# Shaping a minibinder against a halobacterial nucleotidyltransferase

The surface covered by the binder on this nucleotidyltransferase from Halobacteria centred on a helix near the N-terminus and the loop leading out of it. A second helix bordered it on one side, and a strand and loop from later in the chain lay on the other.

Target sequence: MALSASQEAVLNELVVNIPNSVSWCMFGSTDSVLRGLDDDPADIDVLTTESGAKRFRAVFSDEFVGTHEIGVSQIDEYRVHDEELEVLFSKREREHQEPLVDLGAVELEATADRGIPLLPLKPLVEAYRKIDKHDTADRLEDEFDLTDG

Starting binder sequence: VSEAAVEAFVRRRREEYVRGPGYSPEAFERALDYARRVLESTGIPENFRAFLRRSAERQVRAEEAE

Predicted starting complex, target first:
């Protein structure tokens, strides 16, 4: 499925307004659509670091809705162009908890059209398995032939 | 913000973008062009200049928060 015009507008806000010094990437069903999978995103999900999340809050301060926790992740929620933007990160002060993705250890990829940052597929699959989204992980492995067999 | 501040913002982002890992120099220009087309084609009342001005304003506010 293609993204809606308002969802595309949110992606353009991210690319134009989030500086390259911030480590962030797409996640969730929007990421799947950008890879060509047939999905129907309800919102836009982004992974970032704790310092990146502070930059998101500064950049999109007028759009900030609230924040909450799910498992080891914290989610800042924004409403941008009437779409929900969810920014996921782990706080560093939880030094005995592993982050969902260690963005400092991953070399991000990017879409050819606009440079939208994407996780490499293997770290992405591992992240989905960590949050028990095994159907999504299986779908990615099947679609992109990630299994050694 | 002034028109000059908007131009400085675009120039700075372009320079940052070409130095970023994994990005091509042309990708930022394509992102700007795509943003322009999306904003103009959807009937949104704001034009591309307003988008750039707000982007420059967001950057100023983000820097002040640091």
């Amino acid at each position: 499925m293609a993204l809606s015009a308002s969802q595309e507008a949110v992606l353009n806000e991210l690319v134009v307004n989030i500086p390259n010094s911030v480590s962030w990437c797409m996640f969730g069903s929007t990421d799947s659509v950008l890879r060509g999978l047939d999905d129907d995103p309800a919102d836009i999900d982004v992974l970032t670091t704790e310092s990146g999340a502070k930059r998101f809050r500064a950049v999109f301060s007028d759009e900030f809705v609230g924040t909450h926790e799910i498992g080891v992740s914290q989610i800042d929620e924004y409403r941008v162009h009437d779409e929900e933007l969810e920014v996921l990160f782990s706080k560093r002060e939880r030094e005995h908890q592993e982050p969902l993705v260690d963005l400092g250890a991953v070399e991000l990829e990017a879409t050819a059209d606009r440079g939208i940052p994407l996780l490499p597929l293997k770290p992405l699959v591992e992240a989905y398995r960590k949050i028990d989204k095994h159907d999504t992980a299986d779908r990615l492995e099947d679609e992109f032939d990630l299994t050694d067999g | 913000v002034s028109e000059a501040a908007v131009e400085a913002f675009v120039r700075r982002r372009r320079e940052e973008y070409v130095r970023g890992p994994g990005y091509s120099p042309e990708a930022f220009e394509r992102a700007l062009d795509y943003a322009r087309r999306v904003l103009e084609s959807t009937g949104i009342p704001e034009n591309f200049r307003a988008f750039l001005r707000r982007s420059a304003e967001r950057q100023v506010r983000a820097e002040e928060a640091e």

The binder had 66 residues arranged in three helices. Each candidate was made by mutating the template, meaning the best design up to that point. All structures were computed rather than measured, as was each verdict on whether a mutation strengthened, weakened or maintained binding.

## Candidate 1: E7R, A8E and R37K

Together, E7R, A8E and R37K were predicted to be tolerated. Positions 7 and 8 in the binder's first helix and 37 in its second made no lasting contact with the target before or after, which probably explains why even a charge reversal mattered little. The starting design remained the template.

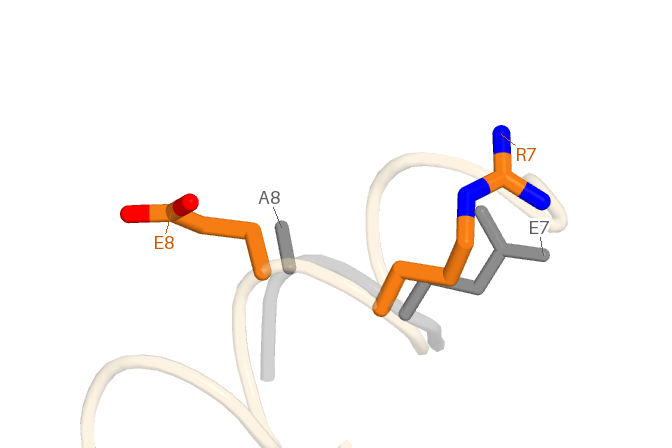
E7R and A8E, with old side chains in gray and new ones in orange; target residues, blue in close-ups, are too distant to appear here. Only one of the repeated predictions is pictured each time, with dashes for its possible hydrogen bonds; the text follows the consensus of the predictions, so the two can differ.

## Candidate 2: R30G and V38H

R30G and V38H, both in the second helix, were predicted to improve binding. Valine had rested against target A9, whereas histidine reached A5, E8 and A9 and hydrogen-bonded to the A5 backbone. Glycine gave up the arginine's hydrogen bonds to the backbone of target A112 and D113. The larger, polar ring may have outweighed that loss, though neither mutation was tested alone. Both were kept.

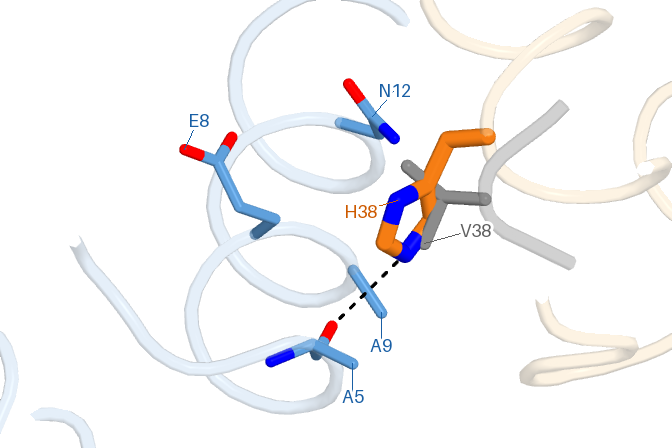
V38H beside target A5, E8, A9 and N12.

## Candidate 3: G20T, L39Y and S55A

The combination of G20T, L39Y and S55A came out ahead in the prediction and became the template. In the binder's first loop, threonine supplied a side chain that touched target N20 and hydrogen-bonded to it. Alanine in the third helix surrendered a hydrogen bond to target N17, and position 39 stayed out of steady contact. Binder R13 and E16 also gained bonds to N20, making that polar network a plausible source of the gain.

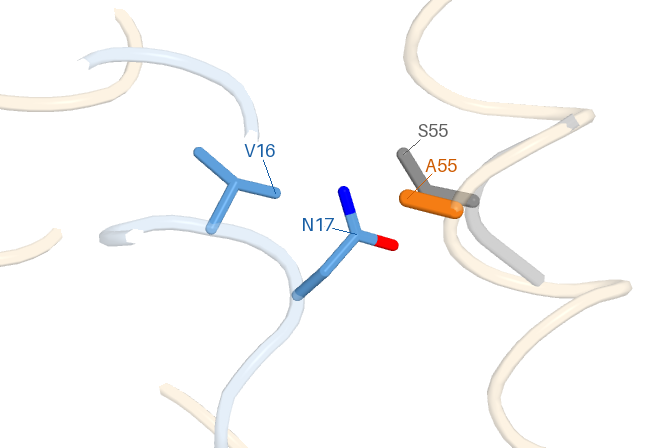
S55A near target V16 and N17.

## Candidate 4: R13L, A27N and P45Q

R13L, A27N and P45Q were predicted to be severely damaging and were discarded. In the template, binder R13 had hydrogen-bonded to target N20 and the backbone of V15, V16 and I18; binder A27 had skimmed the loop around target D113, and binder P45 had met target H81. The mutant could not be placed reliably on the target. Leucine's inability to replace the arginine's bonds was a likely, but unisolated, cause.

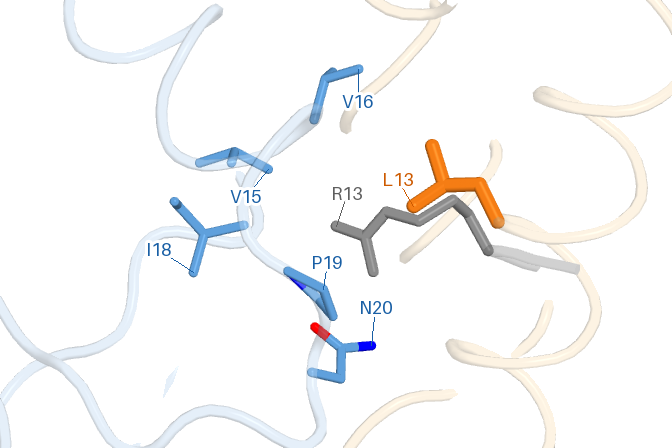
R13L with target V15, V16, I18, P19 and N20.

## Candidate 5: Y17L

On its own, Y17L was predicted to impair binding greatly. The tyrosine in the first helix had lain against target N20, which leucine scarcely reached, and neighbouring binder E16 lost its hold on target P19 and N20. A flat ring apparently suited this spot better than a shorter, branched side chain. The template kept its tyrosine.

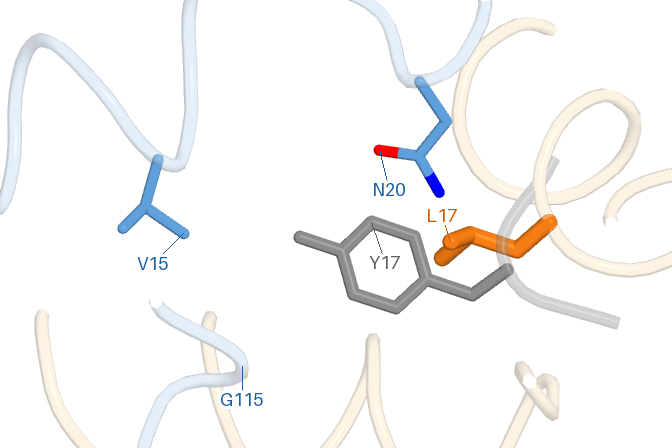
Y17L among target V15, N20 and G115.

## Candidate 6: F28Y and Y39L

With F28Y and Y39L in the second helix, the design fell far behind in the prediction, and neither was retained. Position 28 still touched target V16 and added a hydrogen bond to its backbone, but binder R13 lost its bond to target N20. Position 39 had no persistent target contact either way. The added hydroxyl may have disturbed a snug fit, or Y39 may have supported the binder's fold.

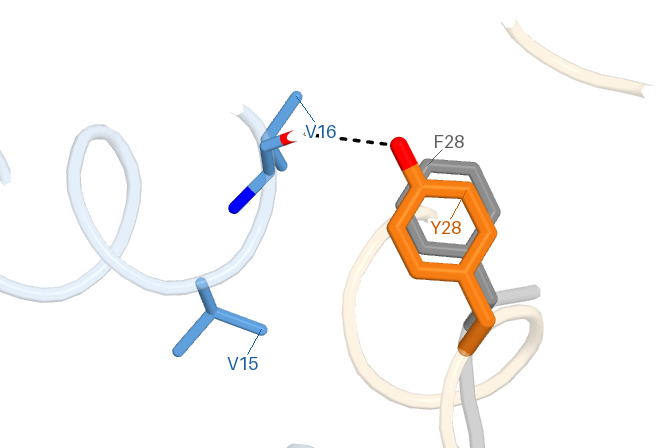
F28Y next to target V15 and V16.

## Candidate 7: Q59N

Q59N was predicted to be advantageous and was carried forward. Shorter by one methylene, this third-helix amide kept its hydrogen bond to target R55 and added one to the backbone of target N17. Salt bridges also appeared from binder R58 to target E13 and from binder E63 to target R55, suggesting that the helix sat more favourably.

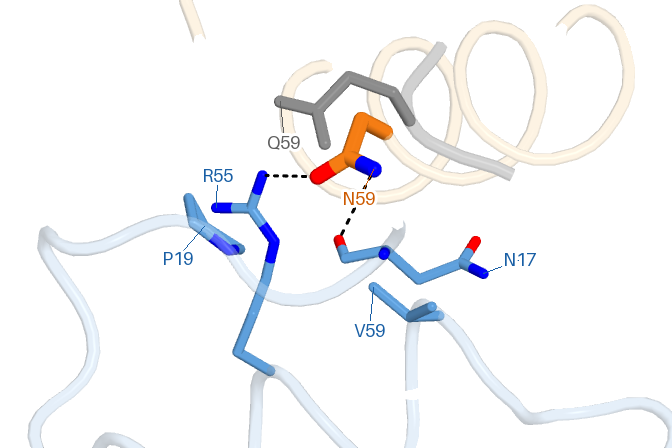
Q59N with target N17, P19, R55 and V59.

## Candidate 8: Y17F and A50E

Pairing Y17F with A50E was predicted to improve binding, and both entered the template. Phenylalanine preserved the ring against target N20 but lost the tyrosine's contacts with target G115, including a backbone hydrogen bond. Position 50, in a binder loop, never settled against the target. These contacts did not explain the gain.

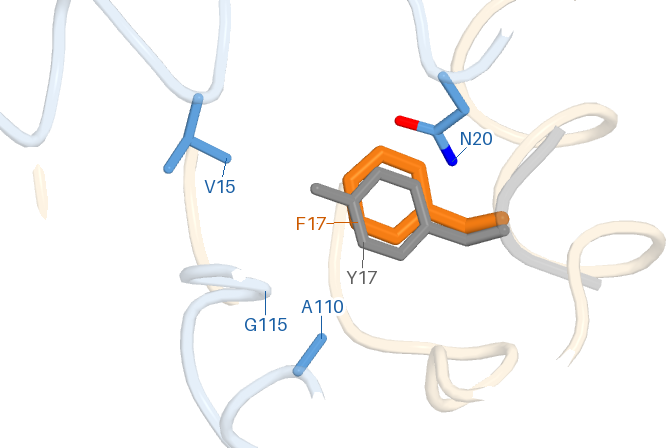
Y17F among target V15, N20, A110 and G115.

## Candidate 9: A35V

A35V came out behind in the prediction and was dropped. Both side chains met target N12 from the second helix, but with valine, binder L32 lost contact with target V16 and binder S24 with target A112. The extra bulk may have wedged the surfaces apart.

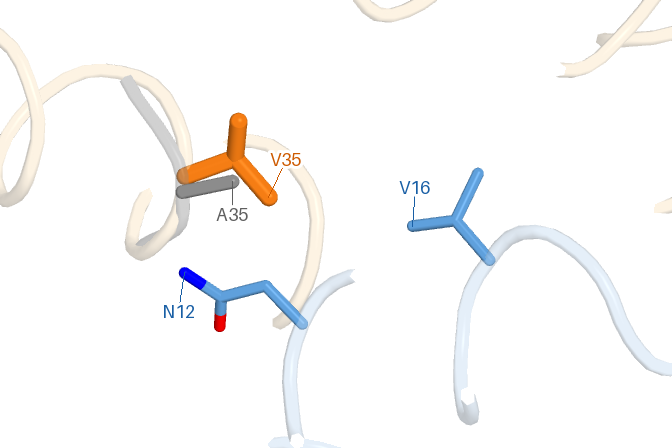
A35V beside target N12 and V16.

## Candidate 10: F17Y, P45L and N59Q

F17Y, P45L and N59Q were predicted to impair binding severely, so the template stood. Positions 17 and 45 still touched target N20 and H81, respectively, but glutamine lost the asparagine's hydrogen bonds to target N17 and R55. Undoing the favourable Q59N probably contributed, and replacing proline may have loosened the binder's second loop.

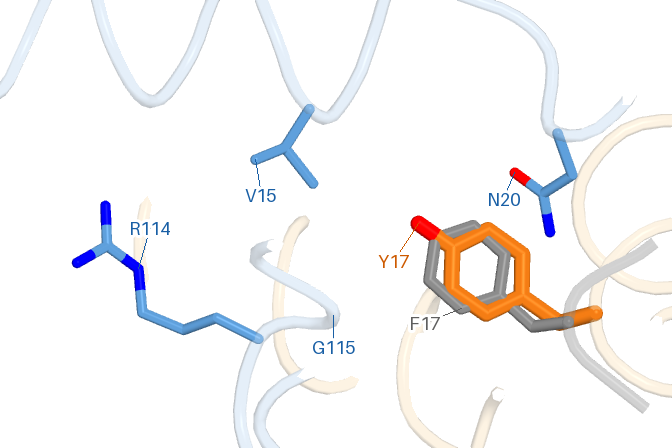
F17Y with target V15, N20, R114 and G115.

## Candidate 11: G22L

G22L left predicted binding about the same and was not adopted. In the first loop, glycine had formed a backbone-to-backbone hydrogen bond with target A110. Leucine instead lay across target L108, E109 and A110, apparently an even exchange of hydrogen bonding for packing.

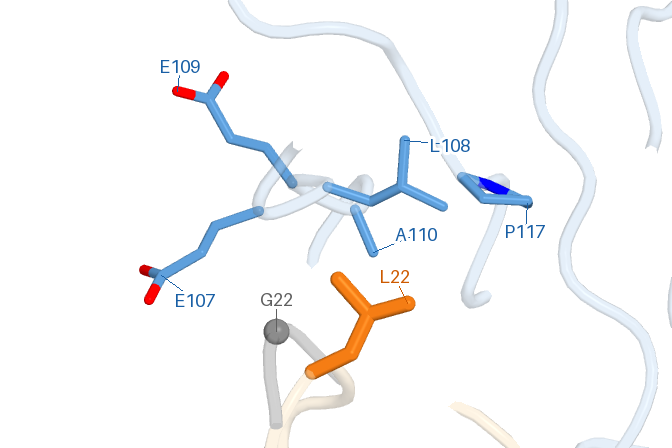
G22L alongside target E107, L108, E109, A110 and P117.

## Candidate 12: F17S and R58Y

The prediction put F17S with R58Y far behind, and both were rejected. Serine hardly reached target N20. In the third helix, arginine had formed salt bridges with target E13 and E63 and hydrogen bonds with N17 and the V59 backbone; uncharged tyrosine merely rested on V59. Losing either the ring at 17 or the charge at 58 could have been costly.

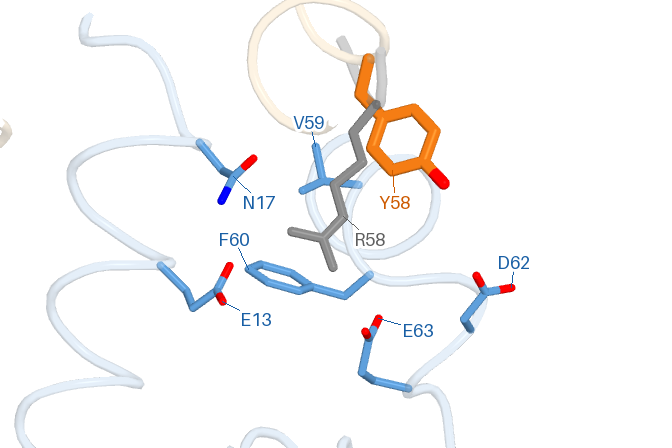
R58Y facing target E13, N17, V59, F60, D62 and E63.

## Candidate 13: R13K

R13K was predicted to be tolerated, with no gain to displace the template. Lysine retained hydrogen bonds to the backbone of target V15 and I18, though not the bonds to V16 and N20. Backbone carbonyls are exposed where a helix ends, and either positively charged donor seemed able to satisfy this site.

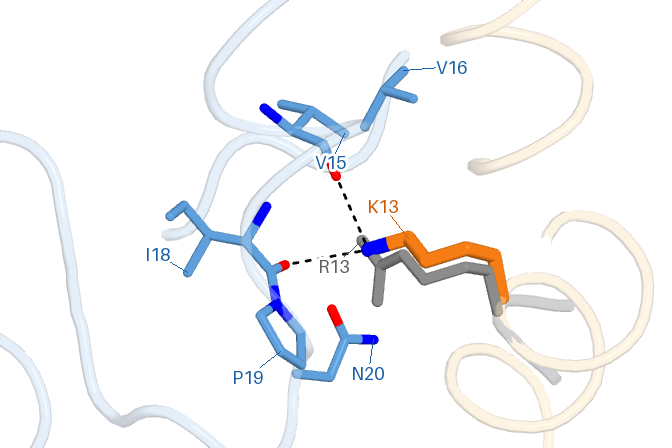
R13K near target V15, V16, I18, P19 and N20.

## Candidate 14: E16V

The single mutation E16V was predicted to be highly damaging and was set aside. From the first helix, glutamate had stretched along target P19 and N20 and hydrogen-bonded to the N20 backbone. Valine kept only a packing contact with N20, suggesting that this position needed reach and a polar tip.

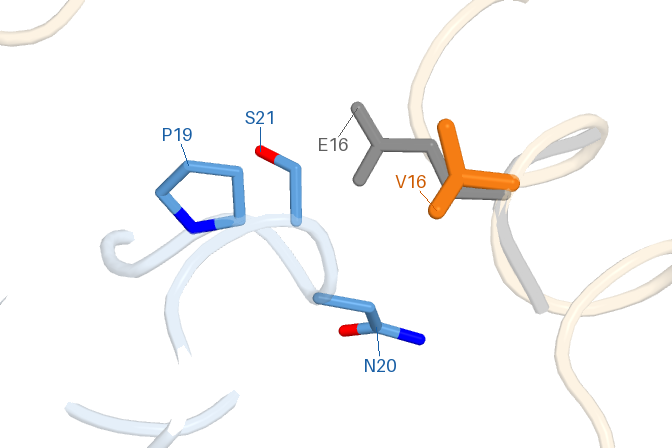
E16V beside target P19, N20 and S21.

## Candidate 15: F17Y and I44R

F17Y with I44R came out level in the prediction, leaving the template unchanged. Tyrosine still met target N20, added contact with G115 and bonded to the R114 backbone. Arginine in the second loop lost the isoleucine's nonpolar contacts with target A5 and A9. The effects may have cancelled, or both may have been small.

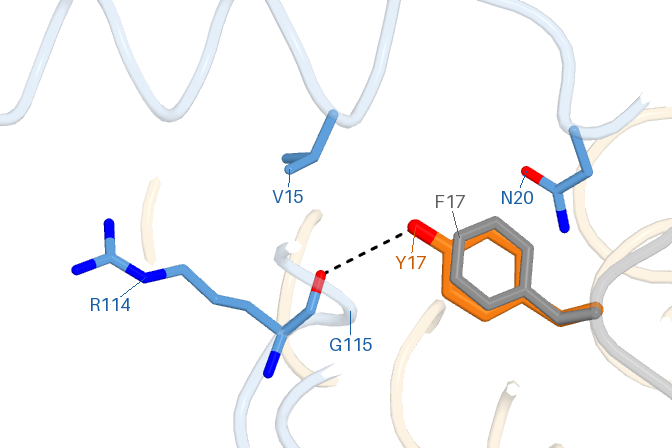
F17Y amid target V15, N20, R114 and G115.

## Candidate 16: A8E, Y23L and H38V

A8E, Y23L and H38V were predicted to impair binding and were not kept. Binder position 8 remained out of contact. Leucine in the first loop traded target N20 and A110 for G115, while valine lost the histidine's hydrogen bond and close fit around target A5, E8 and A9. Removing either ring could have accounted for the decline.

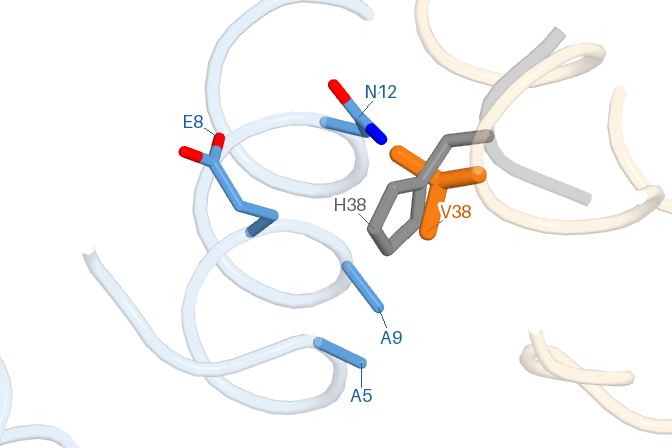
H38V opposite target A5, E8, A9 and N12.

## Candidate 17: F17V, G22M and R58K

Combined, F17V, G22M and R58K were predicted to be strongly damaging, and the template stayed. Valine only grazed target N20, and methionine replaced the backbone bond to target A110 with packing. Lysine kept the salt bridge to target E63 but lost that to E13, along with the arginine's hydrogen bonds. Charge alone may have been insufficient at 58, although the missing ring at 17 could also explain the result.

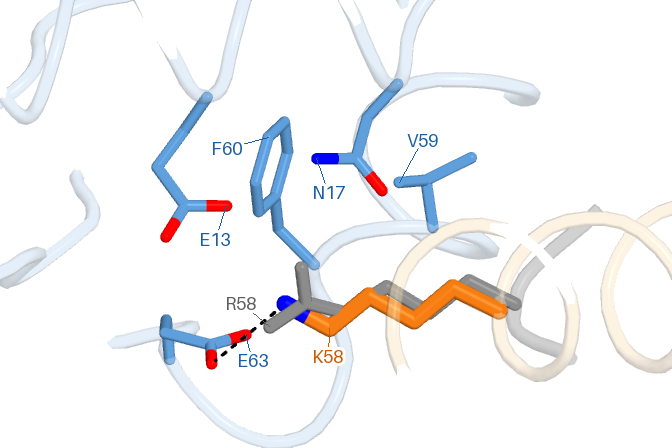
R58K with target E13, N17, V59, F60 and E63.

## Candidate 18: G30K and E63W

G30K and E63W finished behind in the prediction and were discarded. Lysine in the second helix made firmer contact with target D113, but tryptophan in the third abandoned the salt bridge to target R55 and found no other partner. The lost charge pair plausibly outweighed the new contact.

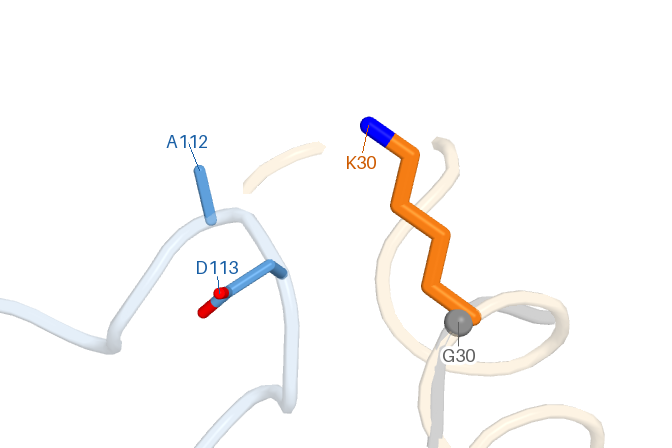
G30K next to target A112 and D113.

## The resulting design

Candidate 8 was the best overall and was predicted to bind far better than the start. It carried Y17F, G20T, R30G, V38H, L39Y, A50E, S55A and Q59N.

Final binder sequence: VSEAAVEAFVRRRREEFVRTPGYSPEAFEGALDYARRHYESTGIPENFREFLRRAAERNVRAEEAE

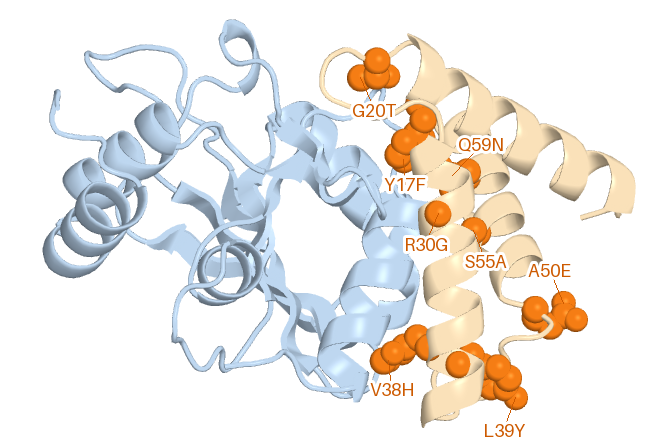
The final complex, with the target in pale blue, the binder in pale orange and side chains differing from the start as orange spheres.

## What the target wanted from a binder

Around target V15 to N20, the predictions favoured a long, positive hydrogen-bond donor at binder position 13, glutamate at 16 and an aromatic ring at 17. On the third helix they favoured arginine at 58, spanning target E13 and E63, with asparagine at 59 and glutamate at 63 facing target R55. Along the target's N-terminal helix, the preferred design placed a small alanine at 35 and histidine at 38, while binder F28, L32 and F51 gave target V16 a nonpolar cover.

Single mutations gave the clearest warnings: leucine at 17, valine at 16 and valine at 35 each lowered predicted binding. Combined mutations argued, less directly, against removing the charge at binder positions 13, 58 or 63. Overall, the predictions favoured side chains whose length and polarity preserved the neighbouring contacts, and one extra hydrogen bond or packing contact was no guarantee of improvement.